Nanobody variants against a Brucella/Ochrobactrum cytoplasmic protein

Target sequence: MDDTASFPEMEDGEDMETATRSETVAYIEQMLEQLSLMAKSMNYVLLAYMIEIALIEAREALHNEAES

Starting nanobody (VHH): QVQLVESGGGSVQAGGSLRLSCVASGDTFTLRLVGWFRQAPGKEREGVAALYVSDGSTYYADSVKGRFTVSLDNAKNTVYLQMNSLKPEDTALYYCAAYASYPGPGGLRKRYDYWGQGTQVTVSA

In silico complex, binder last:
């Protein structure tokens, strides 16, 4: 169990500048998924709605990267 | 383009019920996310209910939870808001909103958000 290592573990390997566009978009999608869950858990309907739009767009971007 | 037209508003006494409808019309589109929002005089617009089309999940503001139900009839592209046990505090202009996708040139998908003009709901004591 090592949940302290998210961003700092990238210091041990290649930095964020070497991540592919696909890997970067996947990370953004995962973060938006968590933010959506947080907004939904608080019943912040408008905020969750706006985050879900962003999440839809991130998933479309990820799909487009996979096809290239 | 998608157009959203709300209907079903009106005046009702407290404890009553209303069903709002929002018809989405246009050429070939797929609804991705739909929601109901409201704005009372002198207040900020607030989210009432949303339905996520991908998994059918629904979410409600605390103030309406247990009293309101959002649903979607995909065959008719119509979003509903069933409002039960209405209170004077539910008085507001109610807006339908949707995020929809289209097939675009070369297989690319276009996506836009749309908002209706609103339908008035007035609940008297």
């Amino acid at each position: 169990m090592d949940d302290t290592a998210s961003f700092p573990e990238m210091e041990d390997g290649e930095d964020m500048e070497t991540a592919t566009r696909s890997e970067t978009v996947a990370y953004i999608e995962q973060m938006l998924e968590q933010l959506s869950l947080m907004a939904k858990s608080m019943n912040y309907v408008l905020l969750a709605y706006m985050i879900e739009i962003a999440l839809i767009e991130a998933r479309e971007a990820l799909h487009n990267e996979a096809e290239s | 383009q998608v157009q959203l037209v709300e209907s079903g508003g009106g005046s009702v006494q407290a404890g009553g019920s209303l069903r709002l409808s929002c018809v989405a019309s246009g050429d070939t589109f797929t609804l991705r996310l739909v929601g109901w929002f409201r704005q009372a005089p002198g207040k900020e617009r607030e989210g009432v209910a949303a339905l996520y089309v991908s998994d059918g999940s629904t979410y409600y503001a605390d103030s309406v939870k247990g009293r309101f139900t959002v649903s979607l009839d995909n065959a008719k592209n119509t979003v509903y808001l069933q409002m039960n046990s209405l209170k004077p505090e539910d008085t507001a202009l109610y807006y339908c909103a949707a995020y929809a996708s289209y097939p675009g040139p070369g297989g690319l998908r276009k996506r836009y958000d749309y908002w209706g003009q609103g339908t008035q709901v007035t609940v008297s004591a």

The target was a cytoplasmic protein from the Brucella/Ochrobactrum group, possibly only one domain of it. The site was mostly helical, with a hydrophobic stretch (V45, L46, A48, Y49, I53, I56) lying between K40 and the loop residue N43 at one end and the acidic E57 and E60 at the other. The target's E52 sat alongside this stretch. Residues are numbered sequentially along each chain, without an antibody numbering scheme.

All structures and binding outcomes here came from computation, with no experimental measurement behind them. Every change was made in the nanobody, and each variant was compared with the baseline, the best design up to that point. A change was carried forward only where stated.

1. R111S replaced a CDR3 arginine that lay against the target's E57 and E60 and formed salt bridges with them. The predicted affinity conferred by R111S roughly equalled that of the baseline, which stayed in place. Serine only grazed E57, while the nanobody's A97 settled against the target's Y49. The salt bridges apparently added little, perhaps because they were exposed to water and the nanobody's R32 and R109 also paired with E60.

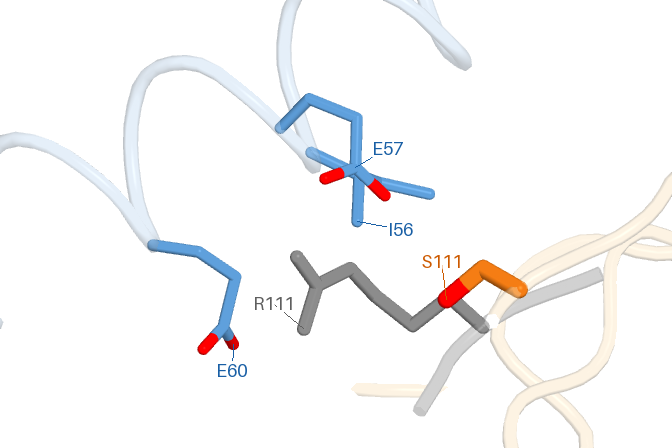
R111S near the target's I56, E57 and E60, with the old side chain in gray, the new one in orange and target residues in blue. The close-ups each come from a single predicted structure, whose polar contacts are dashed; some don't hold up in repeat predictions, and the text doesn't count them.

2. Y99G removed a CDR3 tyrosine side chain that rested on the target's I53, I56 and E57 and hydrogen-bonded to E57. Computed for Y99G: much weaker binding to the target. The nanobody could no longer be placed reliably. Glycine probably left the isoleucines uncovered, and may also have made the loop more flexible.

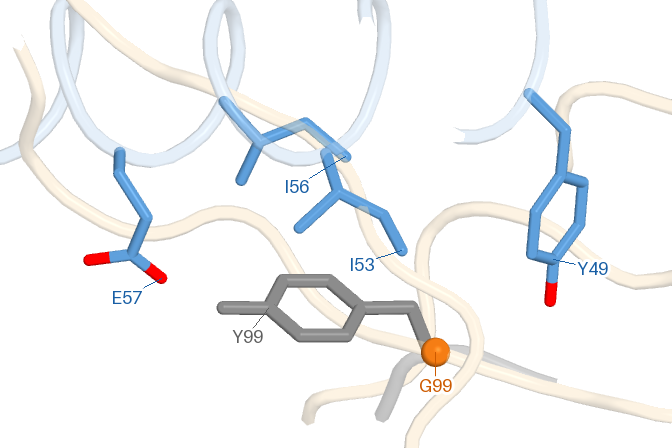
Y99G laid onto the baseline's pose, with target residues Y49, I53, I56 and E57.

3. Y99E put an acid in place of the same tyrosine, which spanned the target's I53, I56 and E57. In the model, the change seemed to hurt badly. No dependable binding arrangement emerged. A carboxylate would be a poor cover for isoleucines, and would probably be repelled by E57 where tyrosine had formed a hydrogen bond.

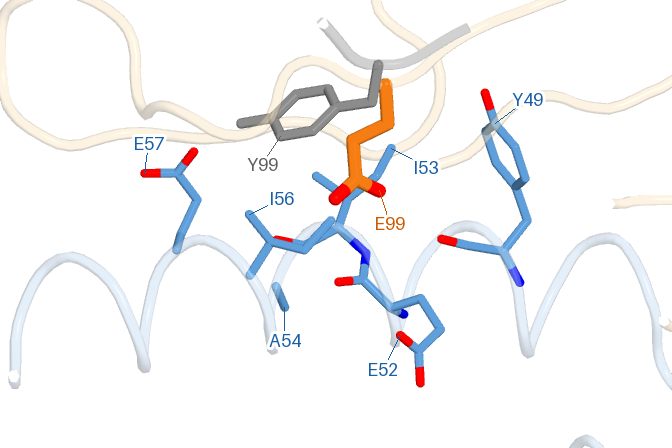
Y99E superimposed on the baseline's pose, near the target's Y49, E52, I53, I56 and E57.

4. Y99F kept the ring that lay on the target's I53 and I56 but removed the hydroxyl, the likely hydrogen-bond donor to E57. The predicted affinity conferred by Y99F trailed that of the baseline. Phenylalanine still covered both isoleucines but lost contact with E57. This suggested that the ring was enough to hold the pose and that the hydroxyl made a contribution of its own.

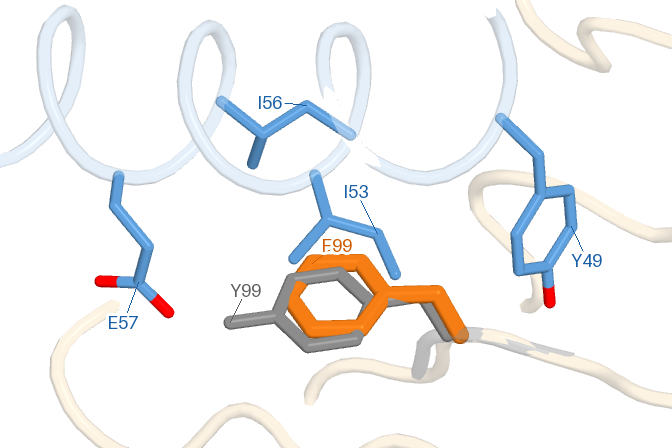
Y99F beside target residues Y49, I53, I56 and E57.

5. Y99S+R109T exchanged two CDR3 residues for small alcohols. Y99 had contacted the target's I53, I56 and E57, and R109 had formed a salt bridge with its E60. Computed for the pair: far weaker binding. The pose was uncertain. Serine's hydroxyl had neither the reach of tyrosine's nor a ring beneath it, which could account for the result, but the effect of R109T could not be separated out.

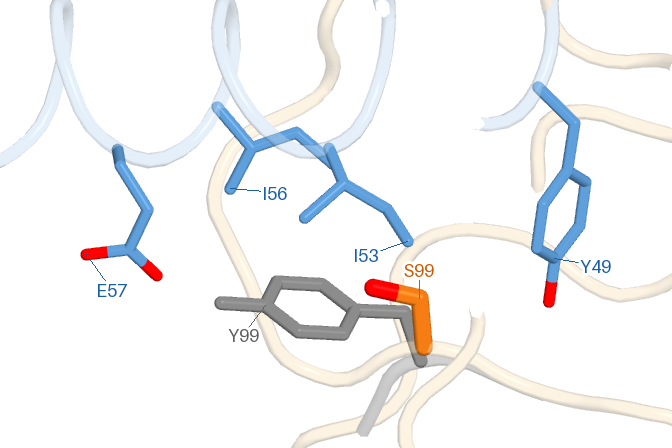
Y99S laid onto the baseline's pose, with the target's Y49, I53, I56 and E57.

6. G35M+Y99Q added a long side chain at a CDR1 glycine that just brushed the target's Y49, and put an amide in place of the tyrosine over the target's I53, I56 and E57. Together the changes seemed to hurt predicted binding severely. The model found no trustworthy placement. Glutamine could donate hydrogen bonds but lacked a broad nonpolar face, and methionine may have crowded Y49. Either could have been responsible.

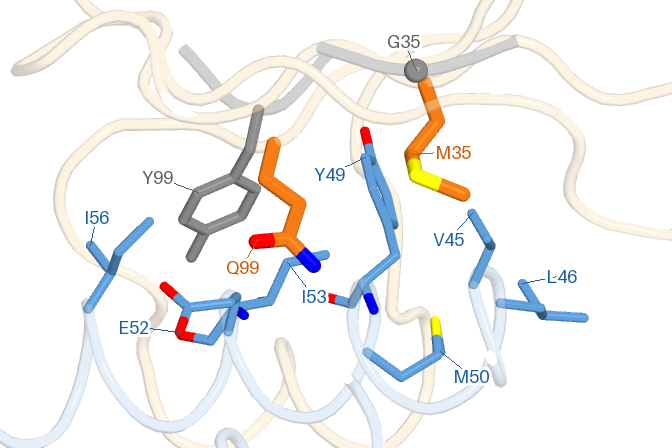
G35M+Y99Q superimposed on the baseline's pose, near target residues V45, L46, Y49, E52, I53 and I56.

7. Y99A left only a methyl group where tyrosine had reached the target's I53, I56 and E57. The expected affinity conferred by Y99A fell far below that of the baseline. The complex again lacked a reliable pose. Alanine is much less flexible than glycine, so the similar result with both pointed to the missing side chain more than to a loosened backbone.

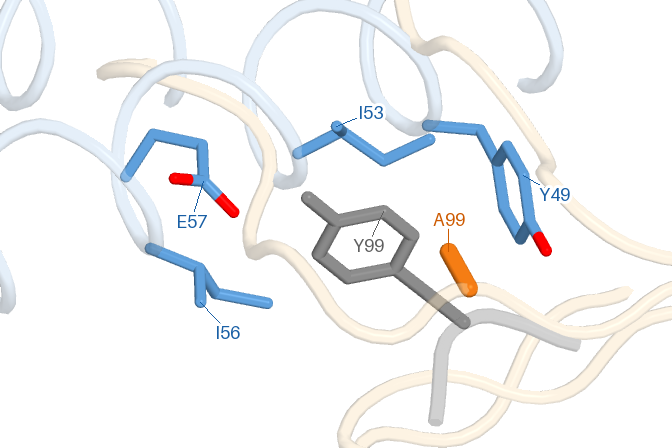
Y99A laid onto the baseline's pose, beside the target's Y49, I53, I56 and E57.

8. Y52T shortened a CDR2 tyrosine that leaned on the target's E52. Computed for Y52T: much tighter binding, and the variant became the baseline. Threonine kept the contact with E52 and added a hydrogen bond to it. The nanobody's Y59 also came to touch and hydrogen-bond to E52, and its framework residue K65 gained a hydrogen bond to the target's N43. A short side chain probably put the hydroxyl at a suitable distance from the carboxylate and let this side of the nanobody sit closer.

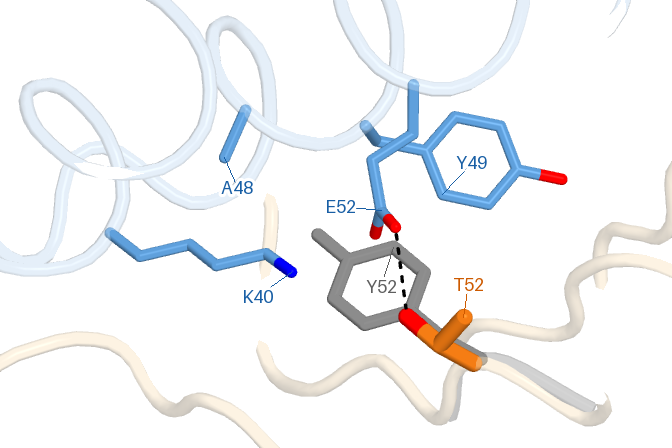
Y52T with target residues K40, A48, Y49 and E52.

9. Y59L+A97V altered CDR2 and CDR3. Y59 had lain against the target's K40, V45, A48 and E52, with a hydrogen bond to E52, while A97 only skimmed the target's Y49. The pair seemed to hurt predicted binding. Leucine retained only K40 and V45, and valine pressed against Y49. The nanobody's T52 lost its close fit against E52, and its K65 lost the hydrogen bond to the target's N43. Added bulk at 97 may have shifted the interface, although this variant could not assign the loss to either change.

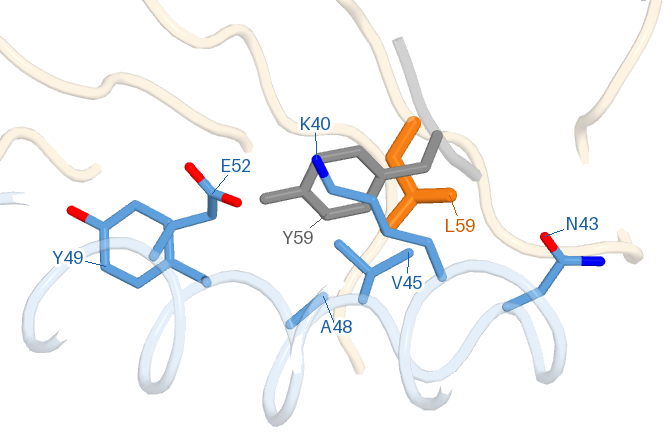
Y59L near the target's K40, N43, V45, A48, Y49 and E52.

10. Y99L substituted an aliphatic side chain for the tyrosine that covered the target's I53 and I56 and bonded to E57. The modelled affinity conferred by Y99L trailed the baseline's by a wide margin. No credible pose was found. Since phenylalanine had preserved the pose, hydrophobicity alone appeared insufficient, and the length and flat face of a ring probably mattered.

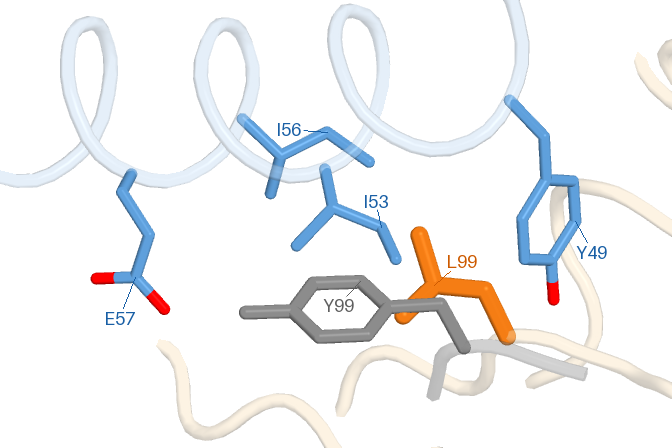
Y99L beside target residues Y49, I53, I56 and E57.

11. T52M replaced the CDR2 threonine that touched and hydrogen-bonded to the target's E52. Computed for T52M: much weaker binding. Methionine lay against E52 and reached the target's I56, but made no hydrogen bond, while the nanobody's Y59 gained one to the backbone of the target's Y49. These new contacts evidently did not compensate. As with the original tyrosine, a large side chain that did not bond to E52 seemed to suit this spot less than a short donor.

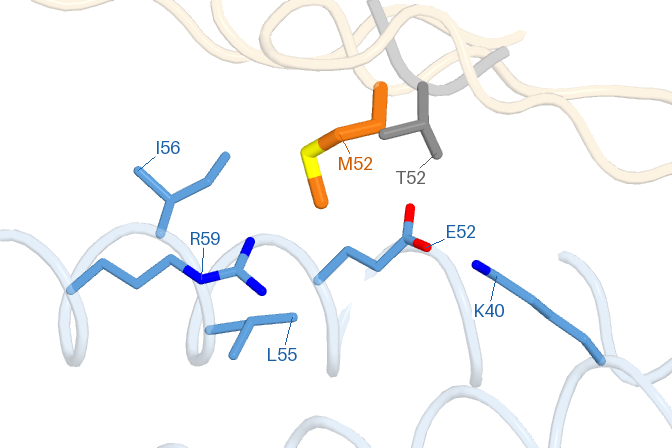
T52M with the target's K40, E52, L55, I56 and R59.

12. L33V shortened a CDR1 leucine that sat against the target's Y49 and E52. In the prediction, this change seemed to hurt greatly. The nanobody's position on the target became uncertain. Valine is also hydrophobic, but it is shorter and branches nearer the backbone, so it probably could not fill the same space beside Y49.

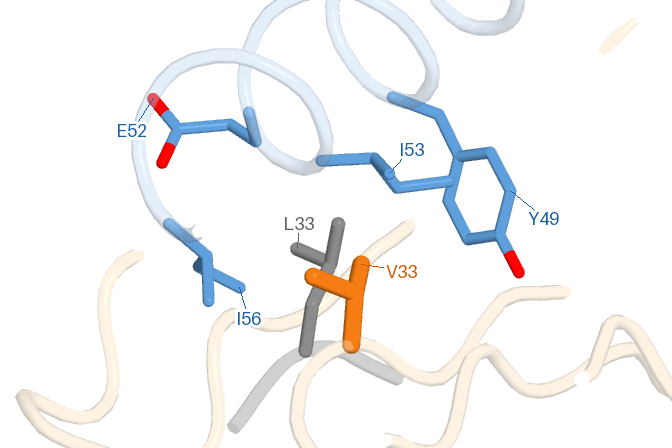
L33V near target residues Y49, E52, I53 and I56.

13. L33F+A97M enlarged both the leucine against the target's Y49 and E52 and the alanine at the edge of Y49. The predicted affinity conferred by the pair lay far below that of the baseline. There was no reliable pose from which to read contacts. Two bulkier side chains may have overfilled the space around Y49, but their separate effects remained unknown.

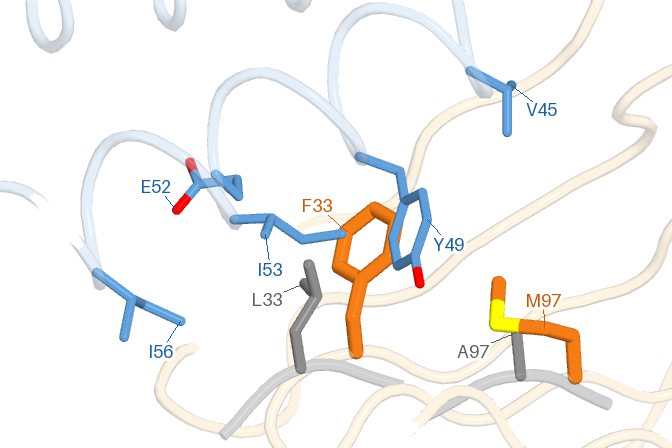
L33F+A97M with the target's V45, Y49, E52, I53 and I56.

14. R32I+Y99M made two positions aliphatic. R32, in CDR1, had touched the target's I56 and formed a salt bridge with E60, while Y99 had contacted the target's I53, I56 and E57. Computed for R32I+Y99M: far weaker binding. The model could not settle on a convincing complex. Every other non-aromatic residue at 99 had gone with the same result, so Y99M was the likelier cause, and little could be learned about R32I.

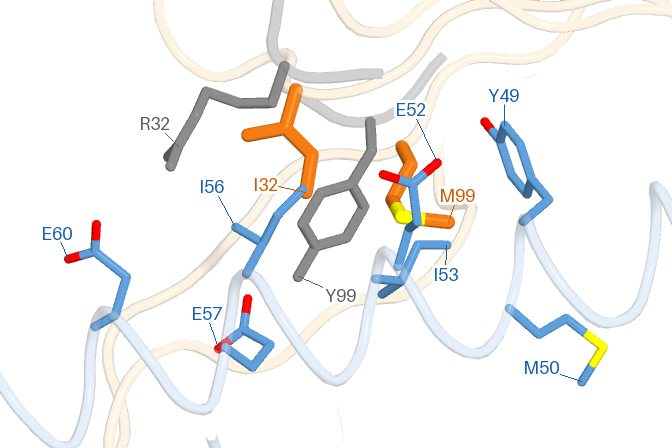
R32I+Y99M laid onto the baseline's pose, near the target's Y49, I53, I56, E57 and E60.

15. Y59V put a small branched residue in place of the CDR2 tyrosine that contacted the target's K40, V45, A48 and E52 and hydrogen-bonded to E52. The change seemed to help predicted binding and was carried into the baseline. Valine nestled against the target's K40, N43 and V45, giving up A48 and E52. The nanobody's S57 gained a hydrogen bond to K40 and its L33 reached the target's I53, though T52 fitted less closely against E52. A compact side chain may have let the neighbouring residues seat better, outweighing the lost hydrogen bond.

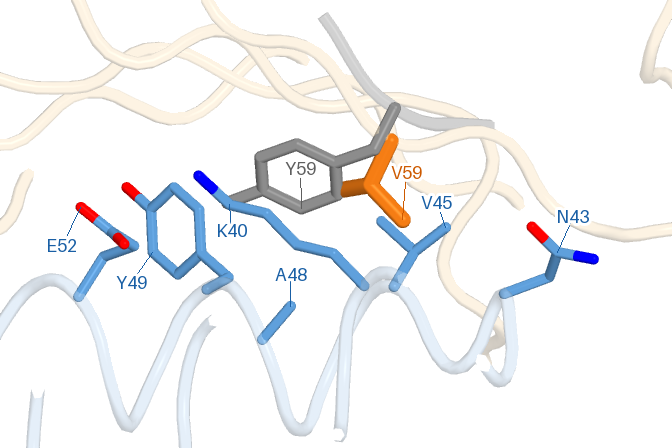
Y59V beside target residues K40, N43, V45, A48, Y49 and E52.

16. T58R introduced a long cation at a CDR2 threonine that made only glancing contact with the target's K40. The predicted affinity conferred by T58R about matched that of the baseline, and the change was not kept. Arginine found no lasting partner on the target. The nanobody's T52 regained its fit against the target's E52, while L33 slipped off the target's I53. Position 58 probably faced solvent, where its identity mattered little.

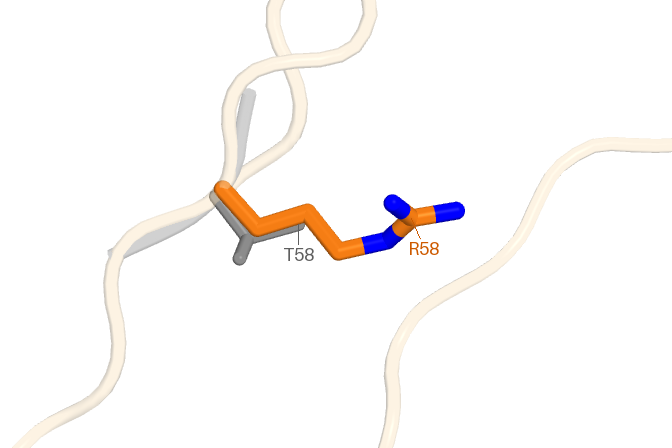
T58R, with no target residue close enough to be drawn.

17. R32L+D113H removed a charge from each of CDR1 and CDR3. R32 had touched the target's I56 and paired with its E60, while D113 had lightly brushed the target's Y49 and I53. Computed for the pair: tighter binding, and both changes entered the baseline. Leucine kept the I56 contact without the salt bridge, and histidine lay against Y49 and hydrogen-bonded to it. Leucine plausibly suited the nonpolar I56, and histidine offered a ring while removing an acid near an acidic helix. Neither change was tested alone, so the gain belonged to the pair.

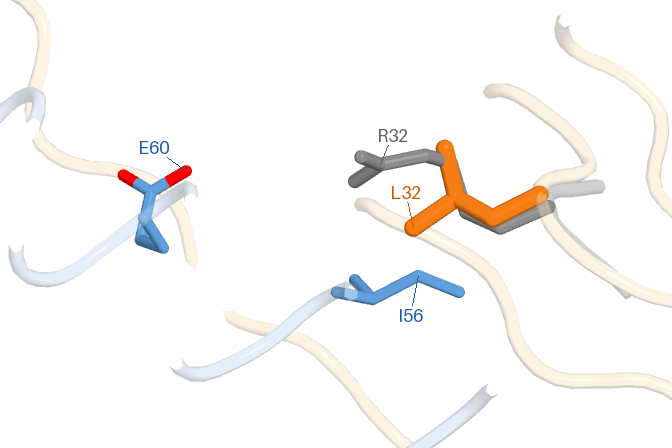
R32L with the target's I56 and E60.

18. A97L enlarged the CDR3 alanine that only just met the target's Y49. The change seemed to hurt modelled binding and was dropped. Leucine made fuller contact with Y49, so the contacts alone did not explain the loss. The variants containing A97V and A97M had also fared worse, consistent with little spare room at this position.

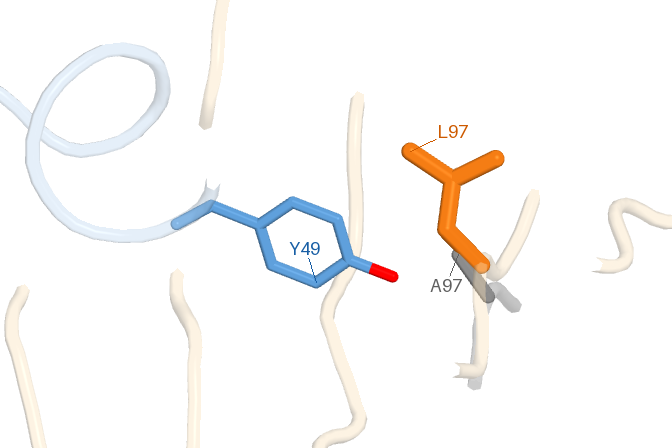
A97L beside the target's Y49.

The best design overall was that of variant 17, carrying R32L+Y52T+Y59V+D113H. It was predicted to bind far better than the starting nanobody, with a confidently modelled interface.

Final sequence: QVQLVESGGGSVQAGGSLRLSCVASGDTFTLLLVGWFRQAPGKEREGVAALTVSDGSTVYADSVKGRFTVSLDNAKNTVYLQMNSLKPEDTALYYCAAYASYPGPGGLRKRYHYWGQGTQVTVSA

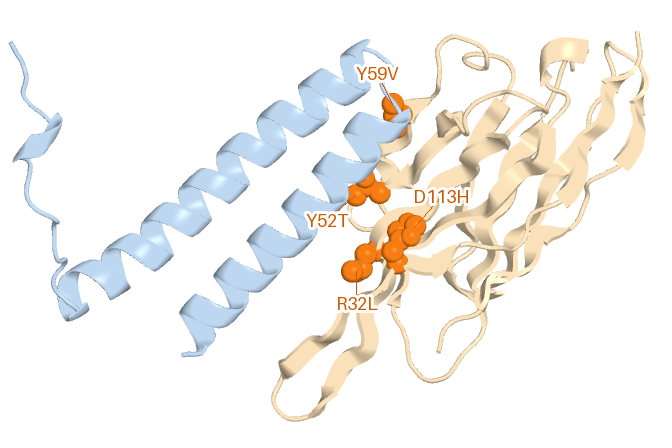
The whole final complex, with the target in pale blue, the nanobody in pale orange and the side chains that differ from the start as orange spheres.

The predictions favored a closely fitted cover over the target's hydrophobic stretch. Tyrosine at nanobody position 99 supplied a ring for the target's I53 and I56 and a hydrogen bond to E57, and no substitute matched it. The target's Y49 was surrounded by the nanobody's L33, F37 and H113 and hydrogen-bonded to the backbone of its A98. Leucine was the preferred residue at 33 and alanine at 97. Leucine at 32, against the target's I56, and histidine at 113 were favored as a pair.

In CDR2, the predictions favored compact side chains: threonine at 52 to hydrogen-bond to the target's E52, and valine at 59 against the target's K40, N43 and V45. The nanobody's S57 bonded to K40 and its D62 and K65 to N43, although these positions were never varied. Its R109 and R111 retained salt bridges at the acidic end, but R111 appeared dispensable, and arginine at 58 offered nothing.

The predictions argued against non-aromatic residues at 99, large side chains at 52, shortening L33 to valine and adding bulk at 97. For this target, they rewarded side chains of the right size and shape more consistently than additional contacts or salt bridges.